User: The target is a peptidyl-prolyl cis-trans isomerase: MRLFTLAFSMVMALALTGCSSKDKKGGCTTPAEDDAKMVKYIADNGINATKHASGLYYQIIDPGTGATPTASSTVKANYNGKFTDNKSFDANVASFPLNRVIKGWQIGIPLIKQGGKIKLIIPPYLGYECDDYNGIPGNSVLVFDVELLEVR

The starting design is a 93-residue minibinder: SEDEIFELAERELEILKERLKENPDDKELREKFVSLYGYLYGPVSMFKPSPEKDLKAIDDLEEILKDPEFREQFKPRAENIEYMREYAERALQ

Structure prediction before any mutation:
Amino acid sequence: MRLFTLAFSMVMALALTGCSSKDKKGGCTTPAEDDAKMVKYIADNGINATKHASGLYYQIIDPGTGATPTASSTVKANYNGKFTDNKSFDANVASFPLNRVIKGWQIGIPLIKQGGKIKLIIPPYLGYECDDYNGIPGNSVLVFDVELLEVR
Amino acid sequence: SEDEIFELAERELEILKERLKENPDDKELREKFVSLYGYLYGPVSMFKPSPEKDLKAIDDLEEILKDPEFREQFKPRAENIEYMREYAERALQ
Repeated sequence: MRLFTLAFSMVMALALTGCSSKDKKGGCTTPAEDDAKMVKYIADNGINATKHASGLYYQIIDPGTGATPTASSTVKANYNGKFTDNKSFDANVASFPLNRVIKGWQIGIPLIKQGGKIKLIIPPYLGYECDDYNGIPGNSVLVFDVELLEVR
Repeated sequence: SEDEIFELAERELEILKERLKENPDDKELREKFVSLYGYLYGPVSMFKPSPEKDLKAIDDLEEILKDPEFREQFKPRAENIEYMREYAERALQ
């Protein structure tokens, strides 16, 4: 009984240590892998998120009362962008033509109106994908807190 | 075109930089510079400027962020500058 238990534990430990991510270096994560990471982040942080058909997760904090952005809008946003360890990589108040931003923003920002606030949890394929970009590691899930200040 | 949009905004950024040289304590000008910098070179936009342009833009930002209050206000960008520079320098190779 004890020898069987020890052998079983050793096999399980070796199997776990053999599951290195080394074989995925330089490759893209799958949507299923990305979704699992986002679901874990949402659960760990107690976020009341909704899954969009695109695979984006979002939580509307304040729906706003003003204009709704369209694809041709320029939006002014107060935002904080974070990784899933909650380390911020950017925070700014800036204006963007909505058709020039990452897809997660193009999908998520129009879910609120001017004056609104939204949390976006963005899989890599709606963000910067699987290559390193502008200080963002490839395959990053991104978390944005966005206050939509102006729609033009 | 995307190149034309980038070039027009880049020209405006140079104008803001020159105005800041004349009025280095102007908080509003610094905020406008960092906002437009965020549009051109920040991670939210999908522009792909040359590594040479990225390095010049990083130098300009570092100069502005020498003000301690401004650096604290934009702390995530300030703390990410060295990684951004390393990325741009590798891309030159």

Where do they meet?

Reply: A binder loop sets Val44 in a hydrophobic pocket formed by target Tyr79, Phe96, Val101, Trp105 and Phe144, while binder Pro43 rests against target Phe89 and Asp90. From the surrounding helices, binder Glu2 and Arg77 form salt bridges with target Arg100 and Asp90, respectively. Nothing here is measured in a lab: structures and outcomes both come from a prediction model. Each trial alters the parent, meaning the best binder so far.

User: What comes of valine 34 to methionine, valine 44 to phenylalanine and phenylalanine 74 to leucine?

Reply: A large predicted loss. The model cannot place the binder reliably. Phenylalanine may be too bulky for the pocket that valine fills, though the other changes, both near target Asn92, could contribute.

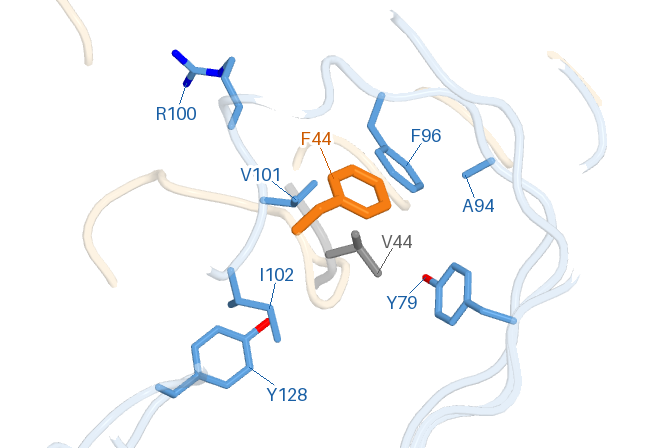
Valine 44 to phenylalanine, with the old side chain gray, the new one orange and target residues, including Tyr79 and Phe96, blue. In every panel, a dashed line is a polar contact in that particular model; the text counts only contacts that most of the models share.

User: And valine 44 to phenylalanine with serine 35 to leucine and proline 76 to tryptophan?

Reply: It scores about level with the parent, which stays. The pose is different, however. Binder Phe44 lies outside the original pocket, against target Met10, Phe89, Asp90 and Asn134. Binder Leu35 meets target Val93 instead of Ala94, and binder Trp76 finds a patch around target Asn78. The tie therefore does not show that the pocket accepts a ring.

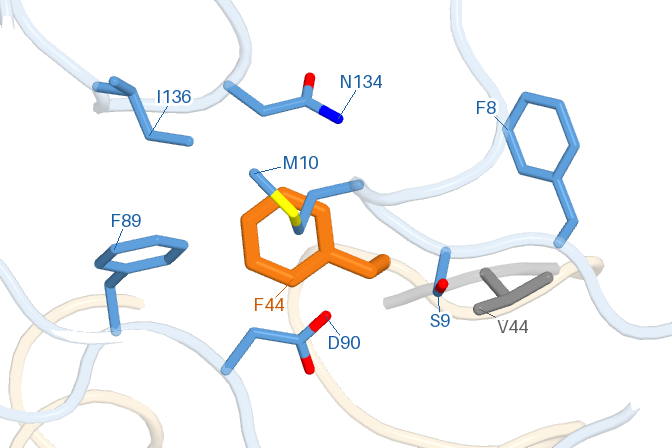
Valine 44 to phenylalanine near target Met10, Phe89 and Asn134, with the old binder laid onto the new pose.

User: What about glycine 42 to alanine, proline 43 to glycine and methionine 46 to glutamine?

Reply: The design is far less likely to bind, by the model, and has no dependable pose. In the parent, these loop residues make backbone hydrogen bonds to target Asn134, Tyr128 and Arg100. Glycine permits unusual turns and proline stiffens a chain, so replacing them may spoil the shape those bonds need.

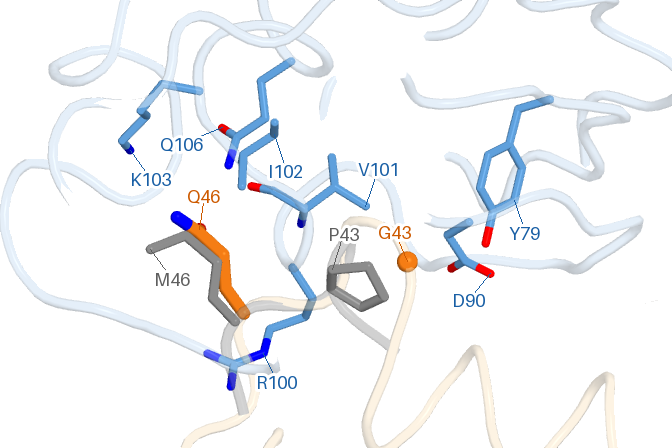
Methionine 46 to glutamine and proline 43 to glycine, with target Asp90, Arg100 and Ile102.

User: Serine 35 to arginine with phenylalanine 47 to threonine?

Reply: The pair is expected to hurt badly. In the parent, Ser35 sits against target Ala94, and the backbone of binder Phe47 bonds to target Tyr133. Crowding or a distorted loop is plausible, but the variant's placement is too uncertain to tell.

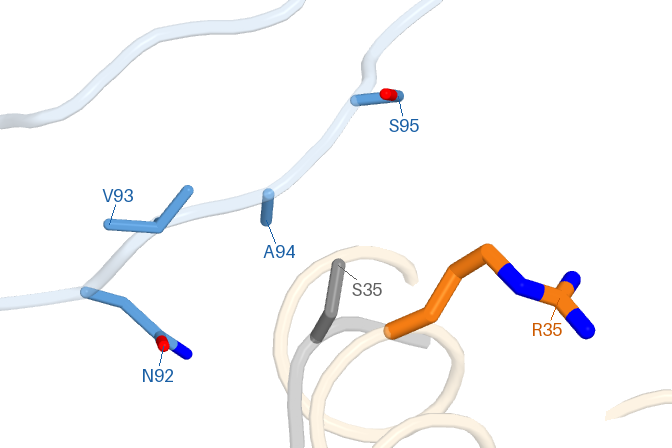
Serine 35 to arginine beside target Val93, Ala94 and Ser95.

User: How do glutamate 2 to glutamine and glycine 38 to arginine fare?

Reply: They are expected to reduce affinity. Binder Arg38 gains a salt bridge to target Asp90 and a hydrogen bond to target Tyr79, but neutral Gln2 gives up the bridge to target Arg100. The pose shifts, and the binder's second helix loses packing on target Ala94 and Phe96. The new contacts apparently fail to repay those losses.

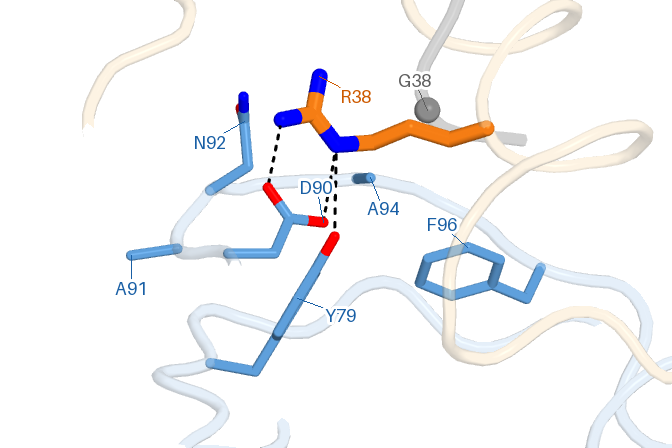
Glycine 38 to arginine, with target Tyr79, Asp90 and Asn92.

User: What about serine 35 to aspartate and valine 44 to leucine?

Reply: This scores far below the parent, with no trustworthy pose. Leucine is hydrophobic too, but its longer shape may not fit the pocket. Alternatively, aspartate's charge may sit poorly against target Ala94.

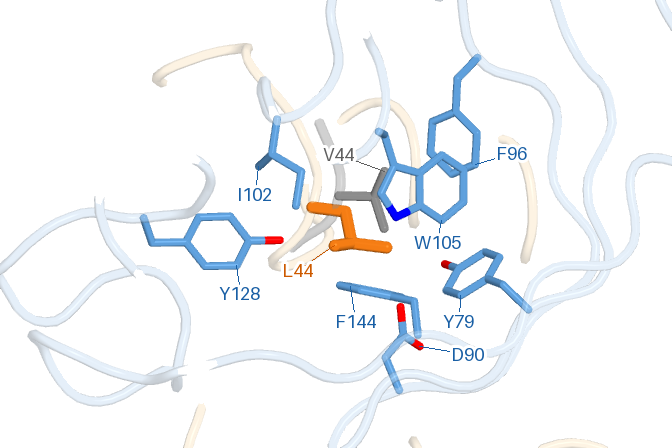
Valine 44 to leucine, laid onto the parent's pose, among target Phe96, Trp105 and Phe144.

User: Glycine 38 to phenylalanine, tyrosine 39 to threonine and arginine 77 to asparagine?

Reply: Predicted binding is essentially unchanged, so the parent stays. Binder Phe38 only grazes target Asn92, binder Thr39 still reaches target Phe96, and binder Asn77 holds target Asp90 by a hydrogen bond instead of a salt bridge. These helix positions seem fairly tolerant.

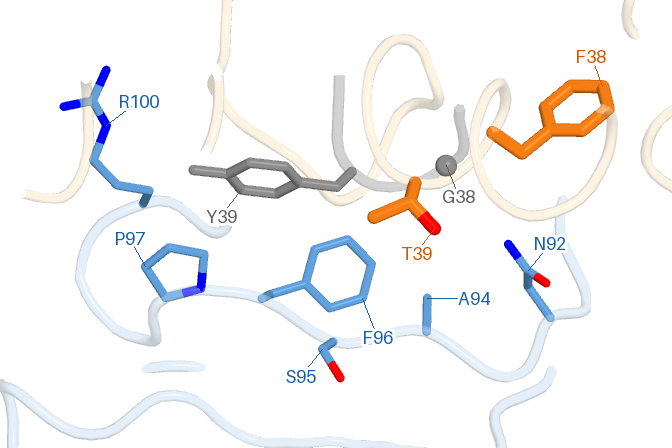
Tyrosine 39 to threonine and glycine 38 to phenylalanine, with target Asn92, Phe96 and Pro97.

User: What follows from proline 43 to arginine, serine 45 to methionine and proline 76 to isoleucine?

Reply: A large predicted loss, with no convincing placement. Both binder prolines lie against target Asp90 in the parent. Long side chains flanking binder Val44 may obstruct its entry into the pocket, although no change is isolated.

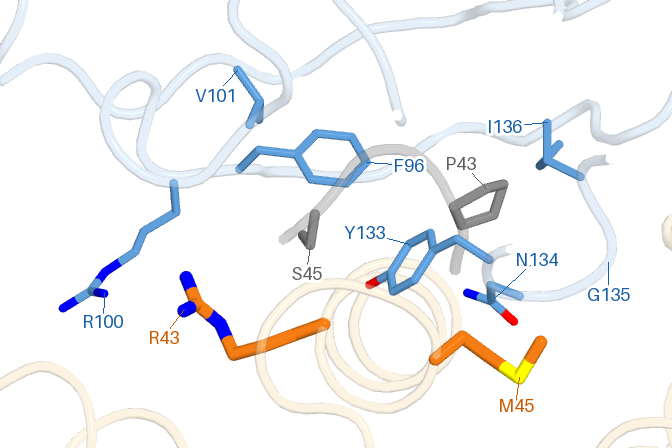
Proline 43 to arginine and serine 45 to methionine, laid onto the parent's pose, near target Arg100 and Tyr133.

User: And tyrosine 41 to threonine with methionine 84 to threonine?

Reply: They are expected to reduce affinity sharply, and the pose becomes uncertain. The parent's contacts explain little: Tyr41 bonds to target Asn134 through its backbone, and binder Met84 merely brushes that residue. Threonine is a poor helix former and might unsettle both helices.

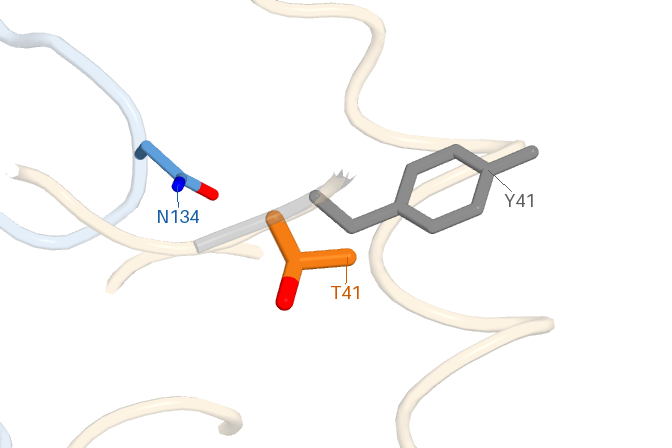
Tyrosine 41 to threonine beside target Asn134.

User: Proline 43 to isoleucine and phenylalanine 47 to isoleucine?

Reply: Binding is much less likely, by the model, which finds no reliable arrangement. The original residues make backbone hydrogen bonds to target Tyr128 and Tyr133. Hydrophobicity alone seems insufficient here, perhaps because loop geometry matters too.

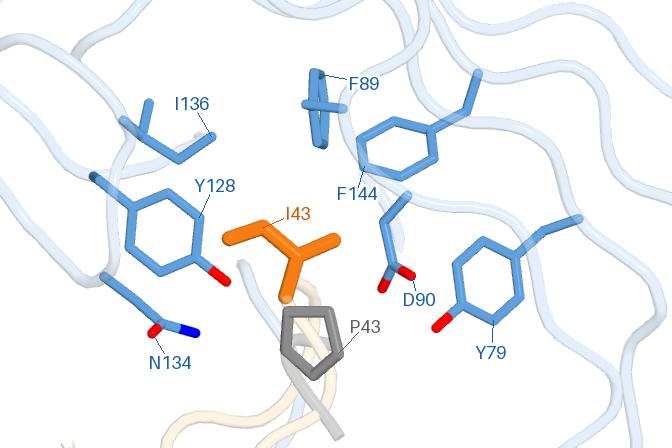
Proline 43 to isoleucine, with target Phe89, Asp90 and Tyr128.

User: What about proline 76 to valine and methionine 84 to isoleucine?

Reply: A large predicted gain, and this becomes the parent. Binder Val76 keeps proline's contacts with target Ser88 and Asp90 and adds Phe89 and Ala91, while binder Ile84 still only skims target Asn134. The pose shifts, with binder Val44 trading packing on target Tyr79 for Ile102. Valine's broader fit is a plausible cause, but the two changes are not separated.

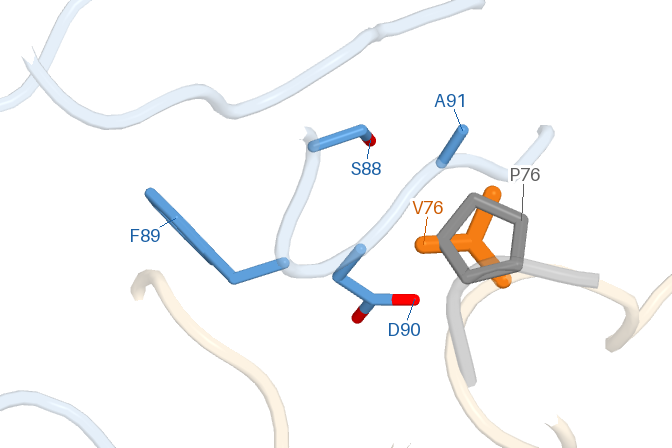
Proline 76 to valine, with target Ser88, Phe89, Asp90 and Ala91.

User: Proline 49 to leucine with aspartate 60 to phenylalanine?

Reply: That scores below the new parent. Binder Leu49 makes fuller contact with target Tyr133, but binder Val44 loses packing on target Ile102, as does binder Val76 on target Ala91. Binder position 60 has no lasting target contact either way, so any effect there is probably indirect.

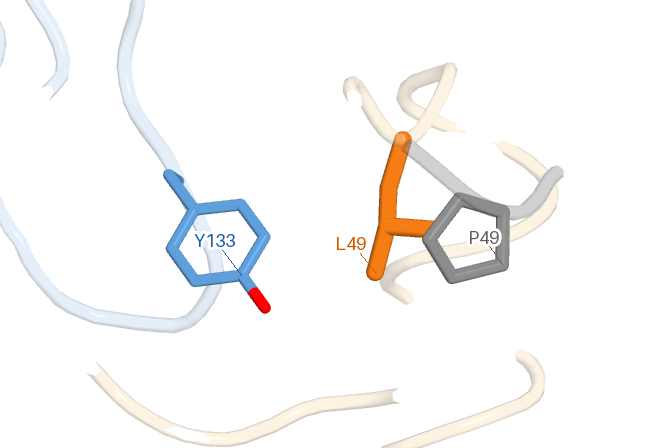
Proline 49 to leucine beside target Tyr133.

User: How about glutamate 31 to tyrosine, serine 45 to glycine and phenylalanine 47 to tyrosine?

Reply: Together they are expected to hurt greatly. Binder Tyr31 lies against target Lys76 and bonds to target Ser95, but forfeits glutamate's salt bridge with that lysine. Binder Gly45 loses a backbone hydrogen bond to target Tyr128 and may slacken the loop. Position 47 has only faint contact with target Tyr133 before and after.

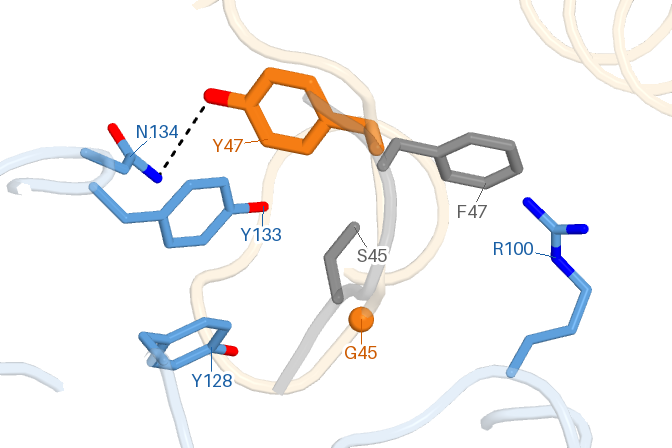
Serine 45 to glycine and phenylalanine 47 to tyrosine, with target Tyr128 and Tyr133.

User: Methionine 46 to arginine, lysine 48 to glutamine and arginine 77 to tyrosine?

Reply: This set is expected to enhance affinity and becomes the parent. Binder Tyr77 exchanges a salt bridge for hydrogen bonds to target Asp90 and Asn92, also resting against the latter. Of methionine's packing partners, binder Arg46 keeps only target Ile102, and binder Gln48 drops a salt bridge to target Asp131. The pose shifts, restoring binder Val34's backbone bond to target Asn92. Better contact along that target strand may outweigh the losses.

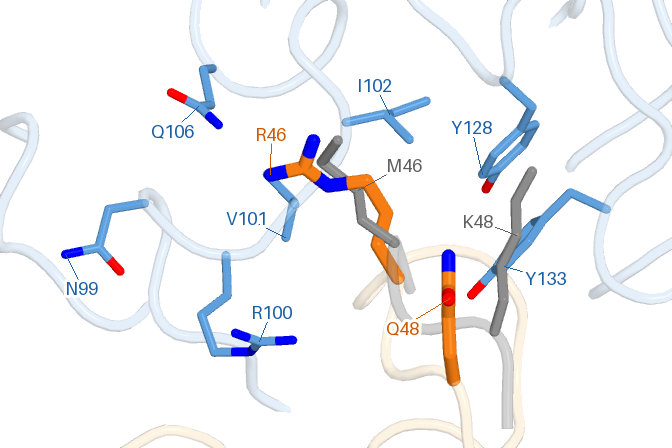
Methionine 46 to arginine and lysine 48 to glutamine, with target Arg100, Ile102 and Tyr133.

User: And valine 44 to threonine, phenylalanine 47 to valine and glutamine 48 to asparagine?

Reply: A large predicted loss. Binder Thr44 stays in the pocket and bonds to target Asp90, but burying a hydroxyl among aromatic rings may be costly. Binder Val47 retains little of phenylalanine's contact with target Arg100, and binder Asn48 has no consistent partner.

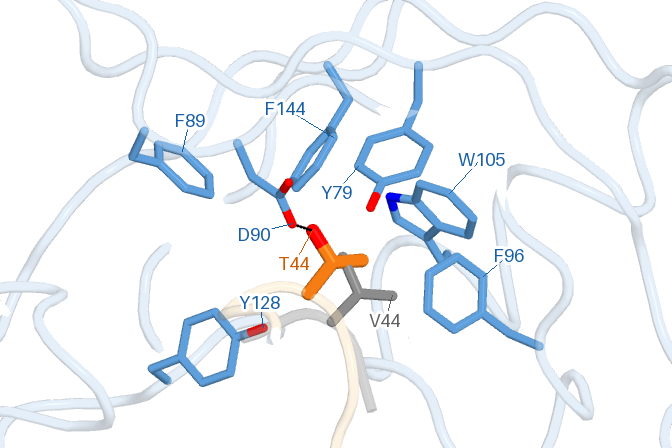
Valine 44 to threonine among target Tyr79, Asp90, Phe96 and Trp105.

User: Which design is best overall, and what does this target want?

Reply: The best design scores far above the start: SEDEIFELAERELEILKERLKENPDDKELREKFVSLYGYLYGPVSRFQPSPEKDLKAIDDLEEILKDPEFREQFKVYAENIEYIREYAERALQ

It carries proline 76 to valine, methionine 84 to isoleucine, methionine 46 to arginine, lysine 48 to glutamine and arginine 77 to tyrosine, and its interface is confidently predicted.

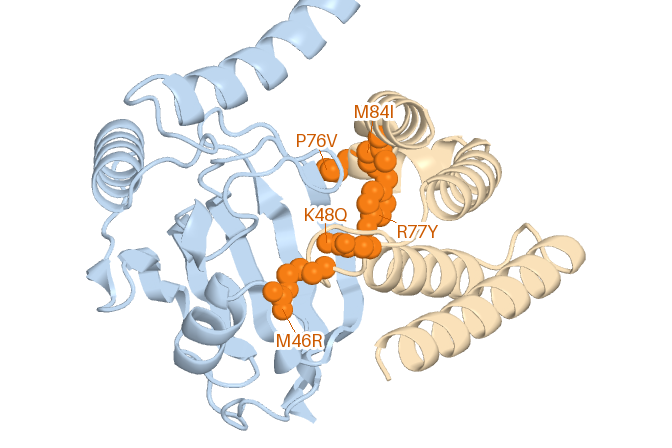
The final complex, with the target pale blue, the binder pale orange and side chains that differ from the start as orange spheres.

The predictions favor a binder loop that puts small, hydrophobic Val44 in the aromatic pocket, with rigid Pro43 beside it. Binder Tyr41, Gly42, Ser45 and Phe47 add backbone hydrogen bonds to target Asn134, Arg100 and Tyr133. Along the target stretch from Ser88 to Asn92, the favored binder offers compact, nonpolar Val76 and a hydrogen-bonding side chain at 77, such as tyrosine. It also keeps a small residue at 35 and acidic Glu2 facing target Arg100.

The predictions argue against larger or polar side chains at binder position 44, and against replacing Pro43 or Phe47, though all these changes come in combinations. They also caution against judging by salt bridges: a design can give up several and still be predicted to bind better.